# Reshaping a minibinder against a plant B3 domain

The target is a TF-B3 domain-containing protein from the plant Eutrema salsugineum. Its site combines a helix and loop near the start of the chain with a patch on and beside its strands.

Target sequence: MAQDQEHNQDEELNLELGLALYDPWVIKKTLYDSDVSQQGRLNLPRQDFEDFIIPEMAGDLVQNLGNGVKVKALVVDEEEHIVTFKRKSNGSYILCAGWSAIVKANNFQTNDLIGFCWVNSSDRFYLQRIN

Starting binder, a helical protein of 94 residues: DVMAVYGLAKSLIAAYARIVFAGGGASKEDLEEFERSLEVVKKVLKSEKGRKKIQKALNMLSKKEAEVFMGILEENGVPIPEDVLRAYLKKMAQ

This is the structural model for those sequences.
């Protein structure tokens, strides 16, 4: 029993180490003061989003980013929220309406590292505080 | 972690796609990534906790990705546990 539990712990540790090579968070953003401010906007890294998020999104969503689209955002192991995802005229990306609720519900702070990915099977962002 | 298993499944599928596209000229890097990812999937499938994470990851994949993932397992002789197969069939029926 004790050796079986020790072997299971070693096997689980080996599995965790193997899984550590597989990072779903294609985008990682350190939150600035402005990202957690009362303005309720999250500034997003333009190049990373164009490289890793936009190609995964449905074309009709992408066509409407200039006006903003409502999308689901799931914080892993927490609640799902609706946010507005928008491409500004200068080409940068933001989350706006709904972001402040996520910040409050998860107590996100300046300097938190947030991972993002887009899951096209459910047309939503997944995100998680990594630090 | 379910997100890590999802990342694993995506990596396996992506490496497989590059190998198939290469038509016999696959890079050593892609072949090694495929083998490494497949070995980790086999380890995940050995436990009930791992199989539950595979089921959740399957639901996060598109139907096409899930079909490719299950096809990879079959082509490589990986036994598919009944609970994983049931989750796959349920997904495909929707």
């Amino acid at each position: 029993m004790a050796q079986d539990q020790e072997h299971n712990q070693d096997e689980e540790l080996n599995l965790e180490l193997g899984l550590a090579l597989y990072d779903p968070w294609v985008i990682k953003k350190t939150l600035y003061d402005s990202d957690v401010s009362q303005q309720g906007r999250l500034n997003l890294p333009r190049q990373d989003f164009e490289d890793f998020i936009i190609p995964e999104m449905a074309g009709d969503l992408v066509q409407n980013l200039g006006n903003g689209v409502k999308v689901k955002a799931l914080v892993v192991d927490e609640e799902e929220h609706i946010v507005t995802f928008k491409r500004k005229s200068n080409g940068s990306y933001i989350l706006c309406a709904g972001w402040s609720a996520i910040v409050k519900a998860n107590n996100f702070q300046t300097n938190d590292l947030i991972g993002f990915c887009w899951v096209n099977s459910s047309d939503r962002f997944y995100l998680q505080r990594i630090n | 972690d379910v997100m890590a298993v999802y990342g694993l499944a995506k990596s396996l599928i992506a490496a497989y796609a590059r190998i198939v596209f290469a038509g016999g000229g696959a890079s050593k890097e892609d072949l090694e990534e495929f083998e490494r990812s497949l070995e980790v999937v086999k380890k995940v499938l050995k436990s009930e906790k791992g199989r539950k994470k595979i089921q959740k990851a399957l639901n996060m994949l598109s139907k096409k990705e899930a079909e490719v993932f299950m096809g990879i397992l079959e082509e490589n002789g990986v036994p598919i546990p009944e609970d994983v197969l049931r989750a796959y069939l349920k997904k495909m029926a929707q």

Every structure and outcome here is predicted by computer, and no binding has been measured. Each step makes its replacements in the template, meaning the best design so far, and is compared with it.

## Step 1: A4K and L61A

Binder Ala4, in helix 1, grazes target Leu19 and Tyr22, while Leu61, in a loop, brushes target Ser121. How do A4K and L61A look for binding?

Poor: predicted binding deteriorates sharply, and the template stays. The variant cannot be placed on the target with confidence. A charge beside hydrophobic residues may be costly, though losing the leucine could also matter.

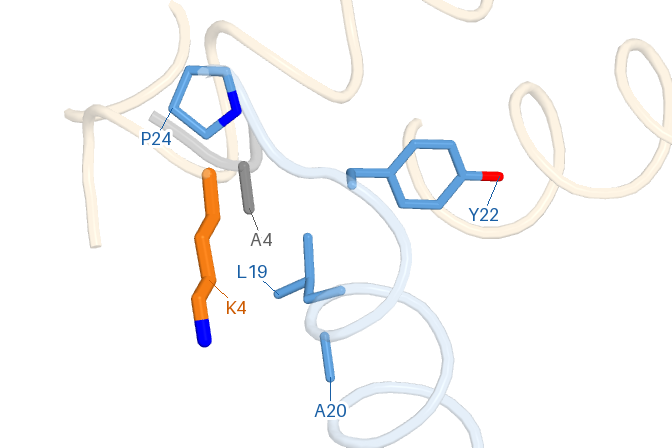
A4K near target Leu19, Ala20, Tyr22 and Pro24, with the old side chain gray, the new one orange and target residues blue. In every panel, a dashed line is a polar contact in that particular model; the description keeps to bonds found in a majority of the models.

## Step 2: D1S and A4W

Binder Asp1 has no lasting target contact, and Ala4 only skims target Leu19 and Tyr22. Is the binder worse after D1S and A4W?

No, it is predicted to bind better, and it becomes the template. The pose shifts, and Trp4 lies against target Leu19, Ala20, Tyr22, Asp23 and Pro24. Ser1 makes no steady contact, so the likelier cause is the broad indole ring covering loop surface that alanine cannot reach.

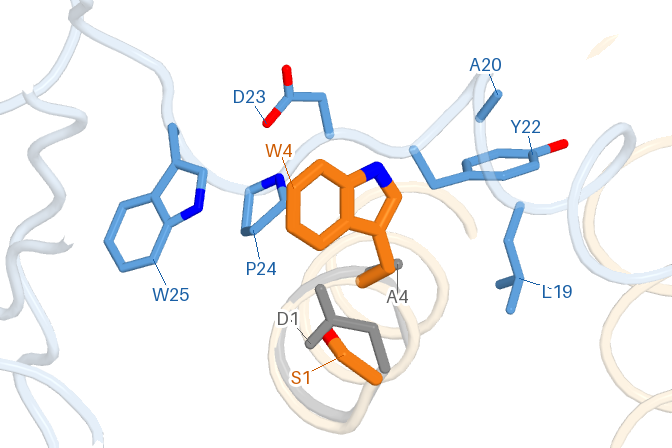
A4W and D1S, with the target loop from Leu19 to Trp25.

## Step 3: L8A and E65Q

Binder Leu8 rests on target Leu19 and Tyr22, and Glu65, in helix 4, sits near the like-charged target Glu56. Do L8A and E65Q help, hurt or do neither?

They hurt predicted binding badly and are dropped. Ala8 reaches only Tyr22, and Gln65 has no steady partner. Binder Ser37 loses a hydrogen bond to Tyr22, although binder Glu33 gains one and Arg36 meets target Leu21. Lost hydrophobic packing probably outweighs any relief of repulsion.

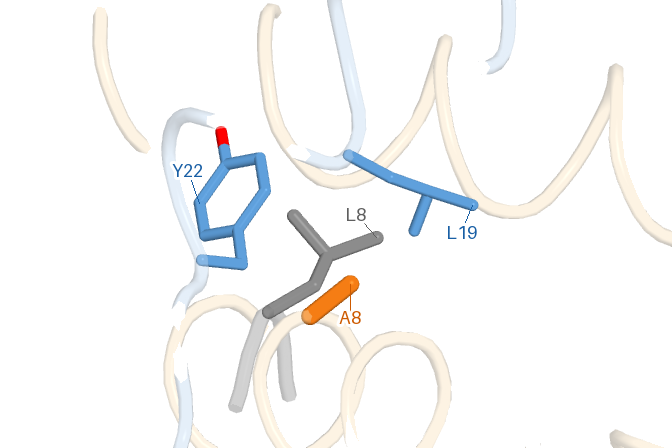
L8A beside target Leu19 and Tyr22.

## Step 4: L8V, K10V and S11P

In helix 1, Leu8 contacts target Leu19 and Tyr22, Lys10 forms a salt bridge with target Glu56, and Ser11 touches Tyr22. Are L8V, K10V and S11P likely to reinforce the interaction?

No, its predicted strength is about unchanged, and the template stays. The binder takes a different pose, in which none of these positions keeps a steady contact. Proline may disturb the helix, and the tie says little about what the original pose tolerates.

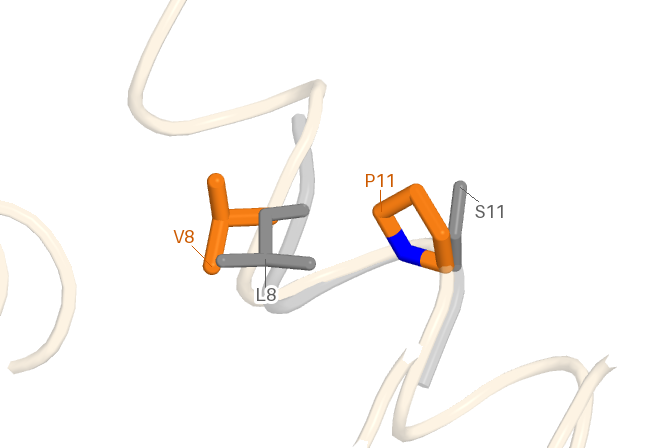
L8V and S11P, with the old binder laid onto the new pose and no target residue close enough to draw.

## Step 5: S37D and E65K

Binder Ser37, in helix 2, nestles against target Tyr22 and hydrogen-bonds to it through both backbone and side chain. Glu65 lies near target Glu56. What is the outlook for S37D and E65K?

Unfavorable: modelled binding weakens, so neither is kept. Asp37 still touches and hydrogen-bonds to Tyr22, but the backbone bond disappears, perhaps because a larger side chain prevents close approach. Lys65 only grazes Glu56, forming no salt bridge.

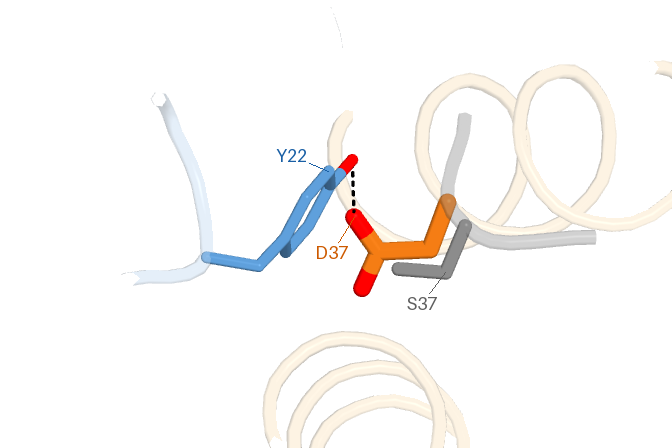
S37D beside target Tyr22.

## Step 6: W4A and F21K

Binder Trp4 covers target Leu19, Ala20 and Tyr22 through Pro24, whereas binder Phe21 has no regular target contact. Do W4A and F21K leave a worse binder than the template?

Yes, it is expected to bind worse and is set aside. Ala4 retains only Leu19, and Lys21 stays off the target. The missing ring is the likely cause.

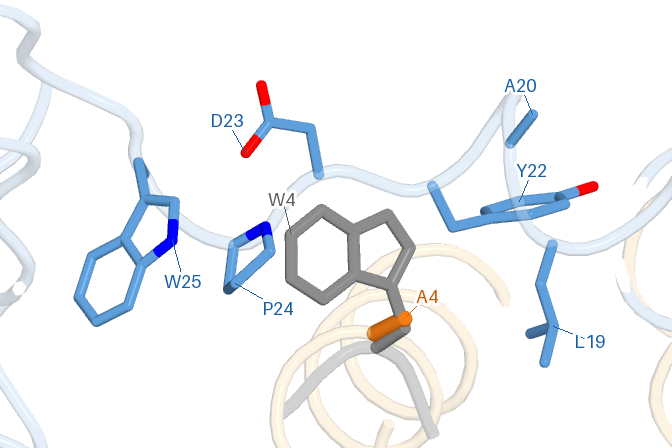
W4A against the target loop from Leu19 to Trp25.

## Step 7: S37T, V40I and K43R

Along helix 2, Ser37 hydrogen-bonds to target Tyr22, Val40 meets target Gly18, Leu19 and Tyr22, and Lys43 skims target Leu15. Are S37T, V40I and K43R helpful, harmful or neutral?

Harmful, in the prediction, and the template stands. Arg43 settles against Leu15, but Thr37 loses the backbone bond to Tyr22, and both Ile40 and binder Val5 lose Leu19. Added bulk may spoil a close fit, though no single replacement can be blamed.

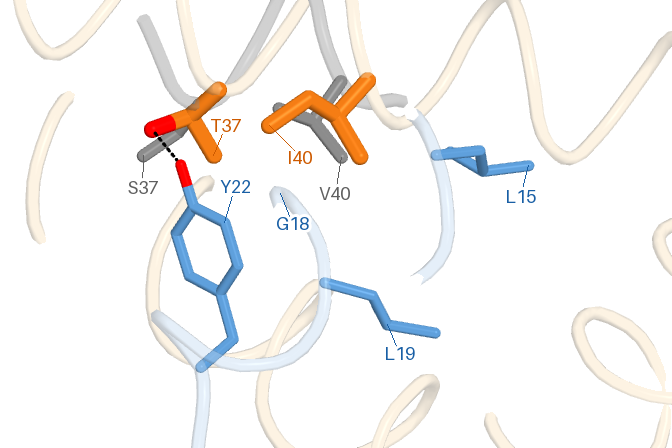
V40I and S37T near target Leu15, Gly18, Leu19 and Tyr22.

## Step 8: W4A and V40E

Binder Trp4 spans the target loop from Leu19 to Pro24, and Val40 contacts Gly18, Leu19 and Tyr22 there. Should W4A and V40E strengthen the interaction?

No, they are predicted to undermine it and are discarded. Ala4 again keeps only Leu19, which Glu40 no longer touches. A new salt bridge between binder Lys49 and target Glu12 apparently cannot make up for the lost packing.

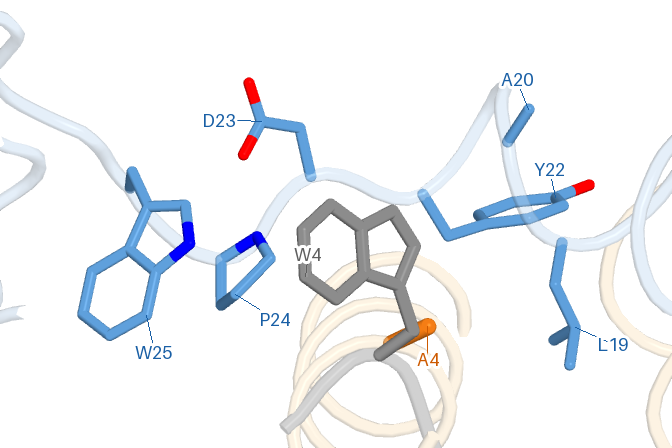
W4A with target Leu19, Ala20 and Tyr22 through Trp25.

## Step 9: M60F and E65G

Binder Met60, in helix 3, leans on target Val119 and Tyr126, and its backbone hydrogen-bonds to target Ser121. Glu65 is close to target Glu56. How does binding look with M60F and E65G?

Very poor in the prediction, so the template remains. No reliable pose emerges. A rigid ring may fit less well than flexible methionine, or glycine may loosen helix 4.

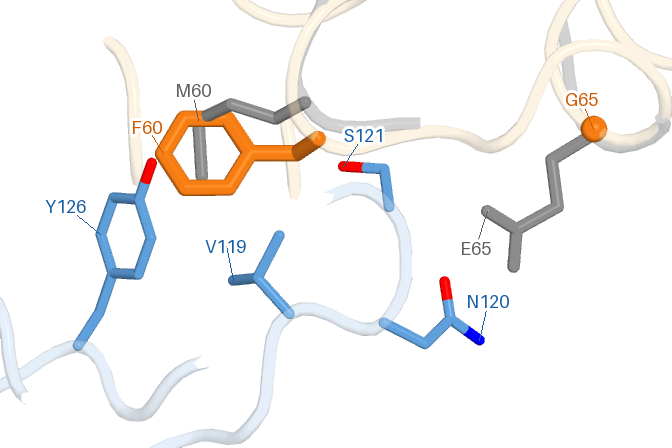
M60F and E65G laid onto the earlier design's pose, near target Val119, Asn120, Ser121 and Tyr126.

## Step 10: G7A and L89E

Binder Gly7, in helix 1, hardly reaches target Tyr22 and Pro24, and Leu89, in helix 5, has no steady target contact. Do G7A and L89E make a weaker binder?

No, predicted binding improves, and this is the new template. Ala7 now presses on Tyr22 and Pro24, while Glu89 remains uninvolved. The added methyl plausibly fills a gap and steadies the helix. Binder Val40 does lose target Tyr22, and Met60 loses target Val119.

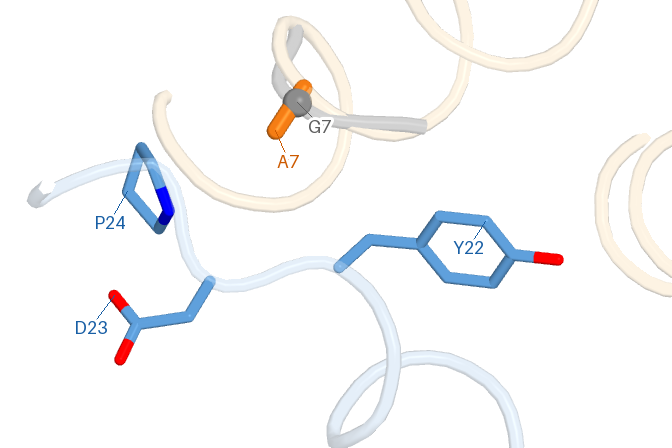
G7A beside target Tyr22, Asp23 and Pro24.

## Step 11: L8I and K43E

Binder Leu8 sits on target Leu19 and Tyr22, and Lys43 lightly touches target Asn14 and Leu15. How would you rate L8I and K43E?

They severely hurt predicted binding and are not kept. No trustworthy pose is found. Isoleucine branches closer to the backbone than leucine and may fit badly, while Glu43 could be repelled by the acidic target helix.

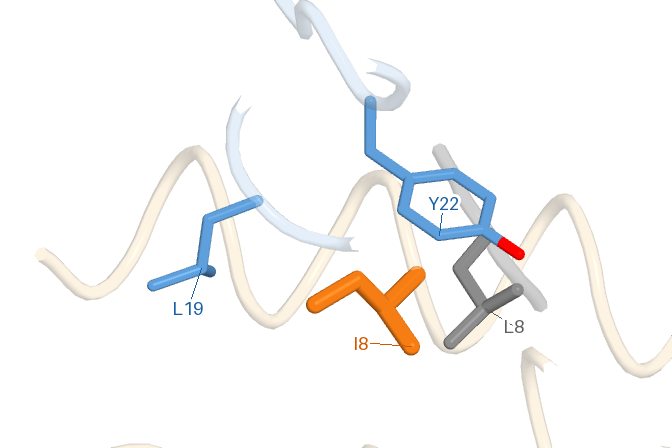
L8I near target Leu19 and Tyr22.

## Step 12: A14N, K53L and I54V

Binder Ala14, in helix 1, and Lys53 and Ile54, in helix 3, all lack steady target contacts. Will A14N, K53L and I54V reinforce the interaction?

Yes, the prediction is stronger, and all three enter the template. Only Leu53 reaches the target, just brushing Leu13. Binder Trp4 gains target Asn14, and Val40 trades target Leu19 for Tyr22. The helices may settle differently, but the contacts do not clearly explain the gain.

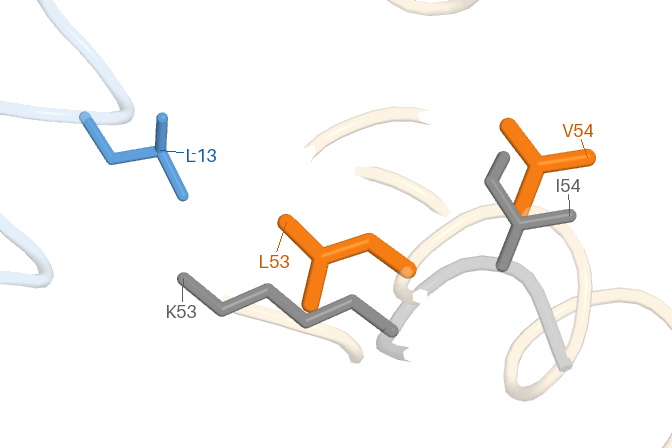
K53L and I54V near target Leu13.

## Step 13: K43R, L53W and M60F

Binder Lys43 rests on target Leu17, Leu53 grazes target Leu13, and Met60 meets target Ser121 and Tyr126. What are the prospects for K43R, L53W and M60F?

Poor: computed binding declines, and the template holds. Arg43 hydrogen-bonds to the backbone of target Asn14, Trp53 reaches target Leu19, and Phe60 adds target Val119 to methionine's contacts. Binder Val44 gains target Leu15, but Trp4 loses Asn14. The contacts leave the decline largely unexplained.

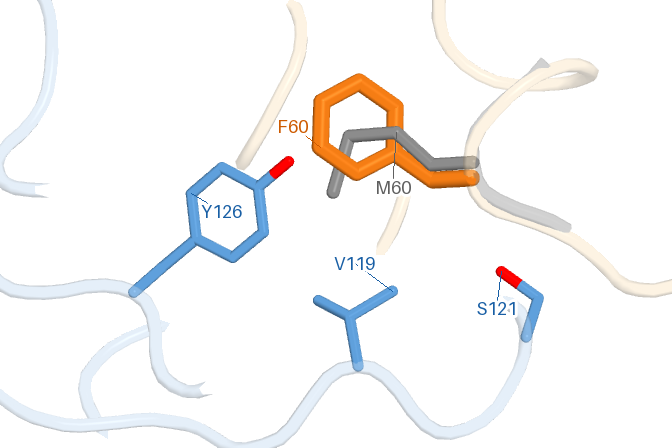
M60F beside target Val119, Ser121 and Tyr126.

## Step 14: W4L and L8F

Binder Trp4 contacts target Asn14 and the loop from Leu19 to Pro24, while Leu8 shares Leu19 and Tyr22 with it. Is the binder worse off with W4L and L8F?

Yes, it is predicted to bind far worse and is dropped. Phe8 keeps both partners, but Leu4 holds only Leu19. Hydrophobicity alone seems insufficient at position 4, and a ring at position 8 does not rescue it.

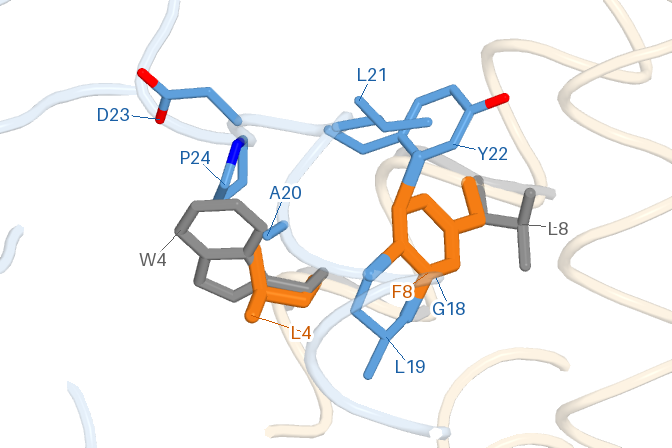
W4L and L8F with the target loop from Gly18 to Pro24.

## Step 15: F21K and S37A

Binder Phe21 makes no steady target contact, while Ser37 touches and hydrogen-bonds to target Tyr22. Do F21K and S37A help, hurt or make no difference?

They are about neutral for predicted binding, and the template stays. Lys21 finds no partner. Ala37 gives up the side-chain hydrogen bond but preserves the packing and backbone bond, which aspartate and threonine both lose. Small size appears more important than the hydroxyl.

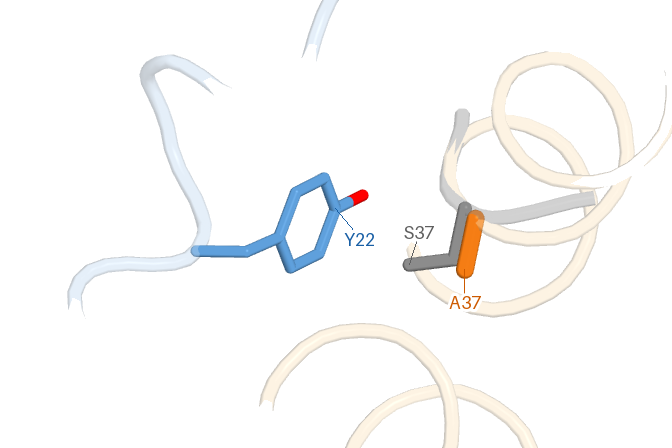
S37A beside target Tyr22.

## Step 16: F21K and G77K

Neither binder Phe21 nor Gly77, in a loop, regularly touches the target. Are F21K and G77K likely to bolster the interaction?

No, they are expected to leave it much as it is, and neither is adopted. Both lysines stay off the interface. This supports attributing the loss in step 6 to W4A.

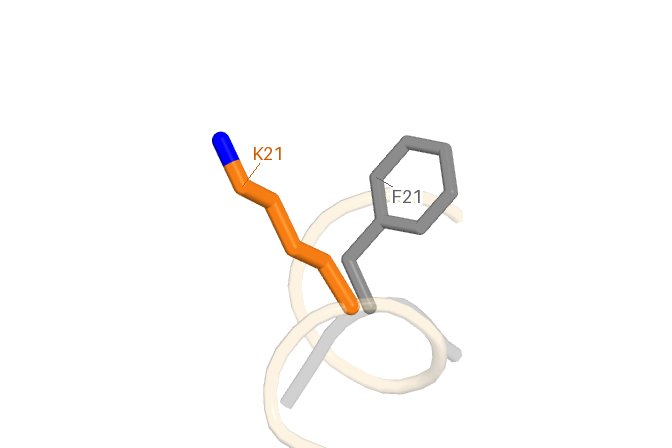
F21K, with no target residue near enough to draw.

## Step 17: S37A, G77K and R86L

Binder Ser37 bonds to target Tyr22, while Gly77 and Arg86, in helix 5, have no lasting target contacts. How do S37A, G77K and R86L look for binding?

Unremarkable: predicted binding is about the same, so the template remains. Ala37 again retains its packing and backbone bond to Tyr22, and Lys77 and Leu86 engage no target residue.

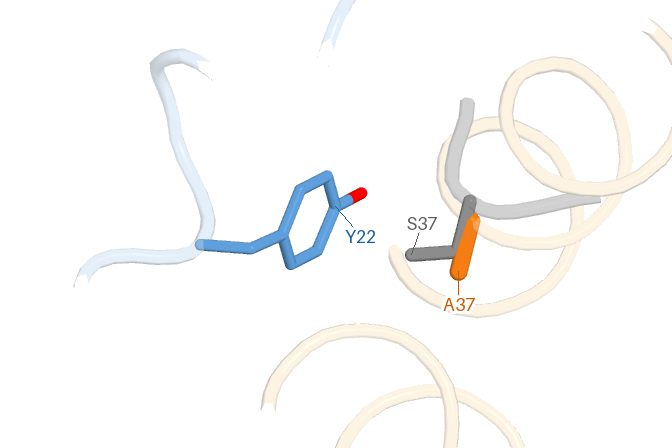
S37A next to target Tyr22.

## The resulting design

The best design comes from step 12 and carries D1S, A4W, G7A, A14N, K53L, I54V and L89E. It is predicted to bind far better than the starting binder, with a confidently modelled interface.

Final sequence: SVMWVYALAKSLINAYARIVFAGGGASKEDLEEFERSLEVVKKVLKSEKGRKLVQKALNMLSKKEAEVFMGILEENGVPIPEDVLRAYEKKMAQ

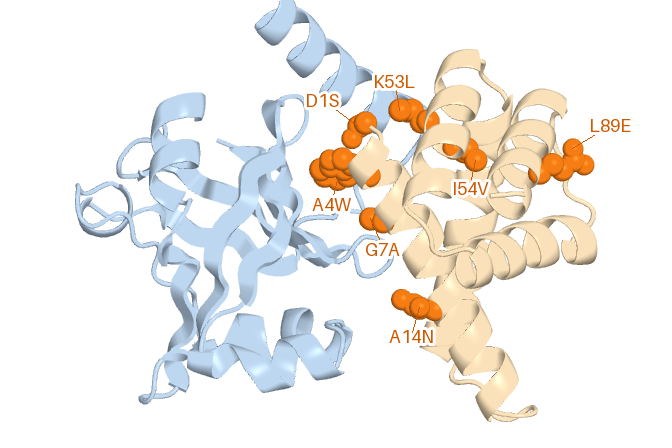
The final complex, with the target pale blue, the binder pale orange and side chains that differ from the start as orange spheres.

## What this target wants

The predictions favor close hydrophobic packing of helix 1 on the target loop around Leu19, Tyr22 and Pro24. Position 4 is best served by tryptophan's broad ring, and position 7 apparently by alanine rather than glycine. Leucine is the safest choice at position 8, although its alternatives always come with other replacements. Binder Val5 and Ser11 support this patch, while Met3 links target Pro24 and Trp25 with Val76 and Tyr126.

On helix 2, the predictions favor serine or alanine at position 37, preserving the backbone bond to target Tyr22, and valine at position 40. Binder Lys43 and Val44 cover target Leu17, and Lys49 meets target Leu13. At the strand patch, binder Tyr6 touches target Val119, and methionine remains the preferred residue at position 60, against target Ser121 and Tyr126.

Designs fare worse in prediction with a smaller side chain at position 4, extra bulk at 37, phenylalanine at 60, or new charges at 4 and 40, though none of these is tested alone. Binder positions 21, 77 and 86 lie off the interface and appear tolerant.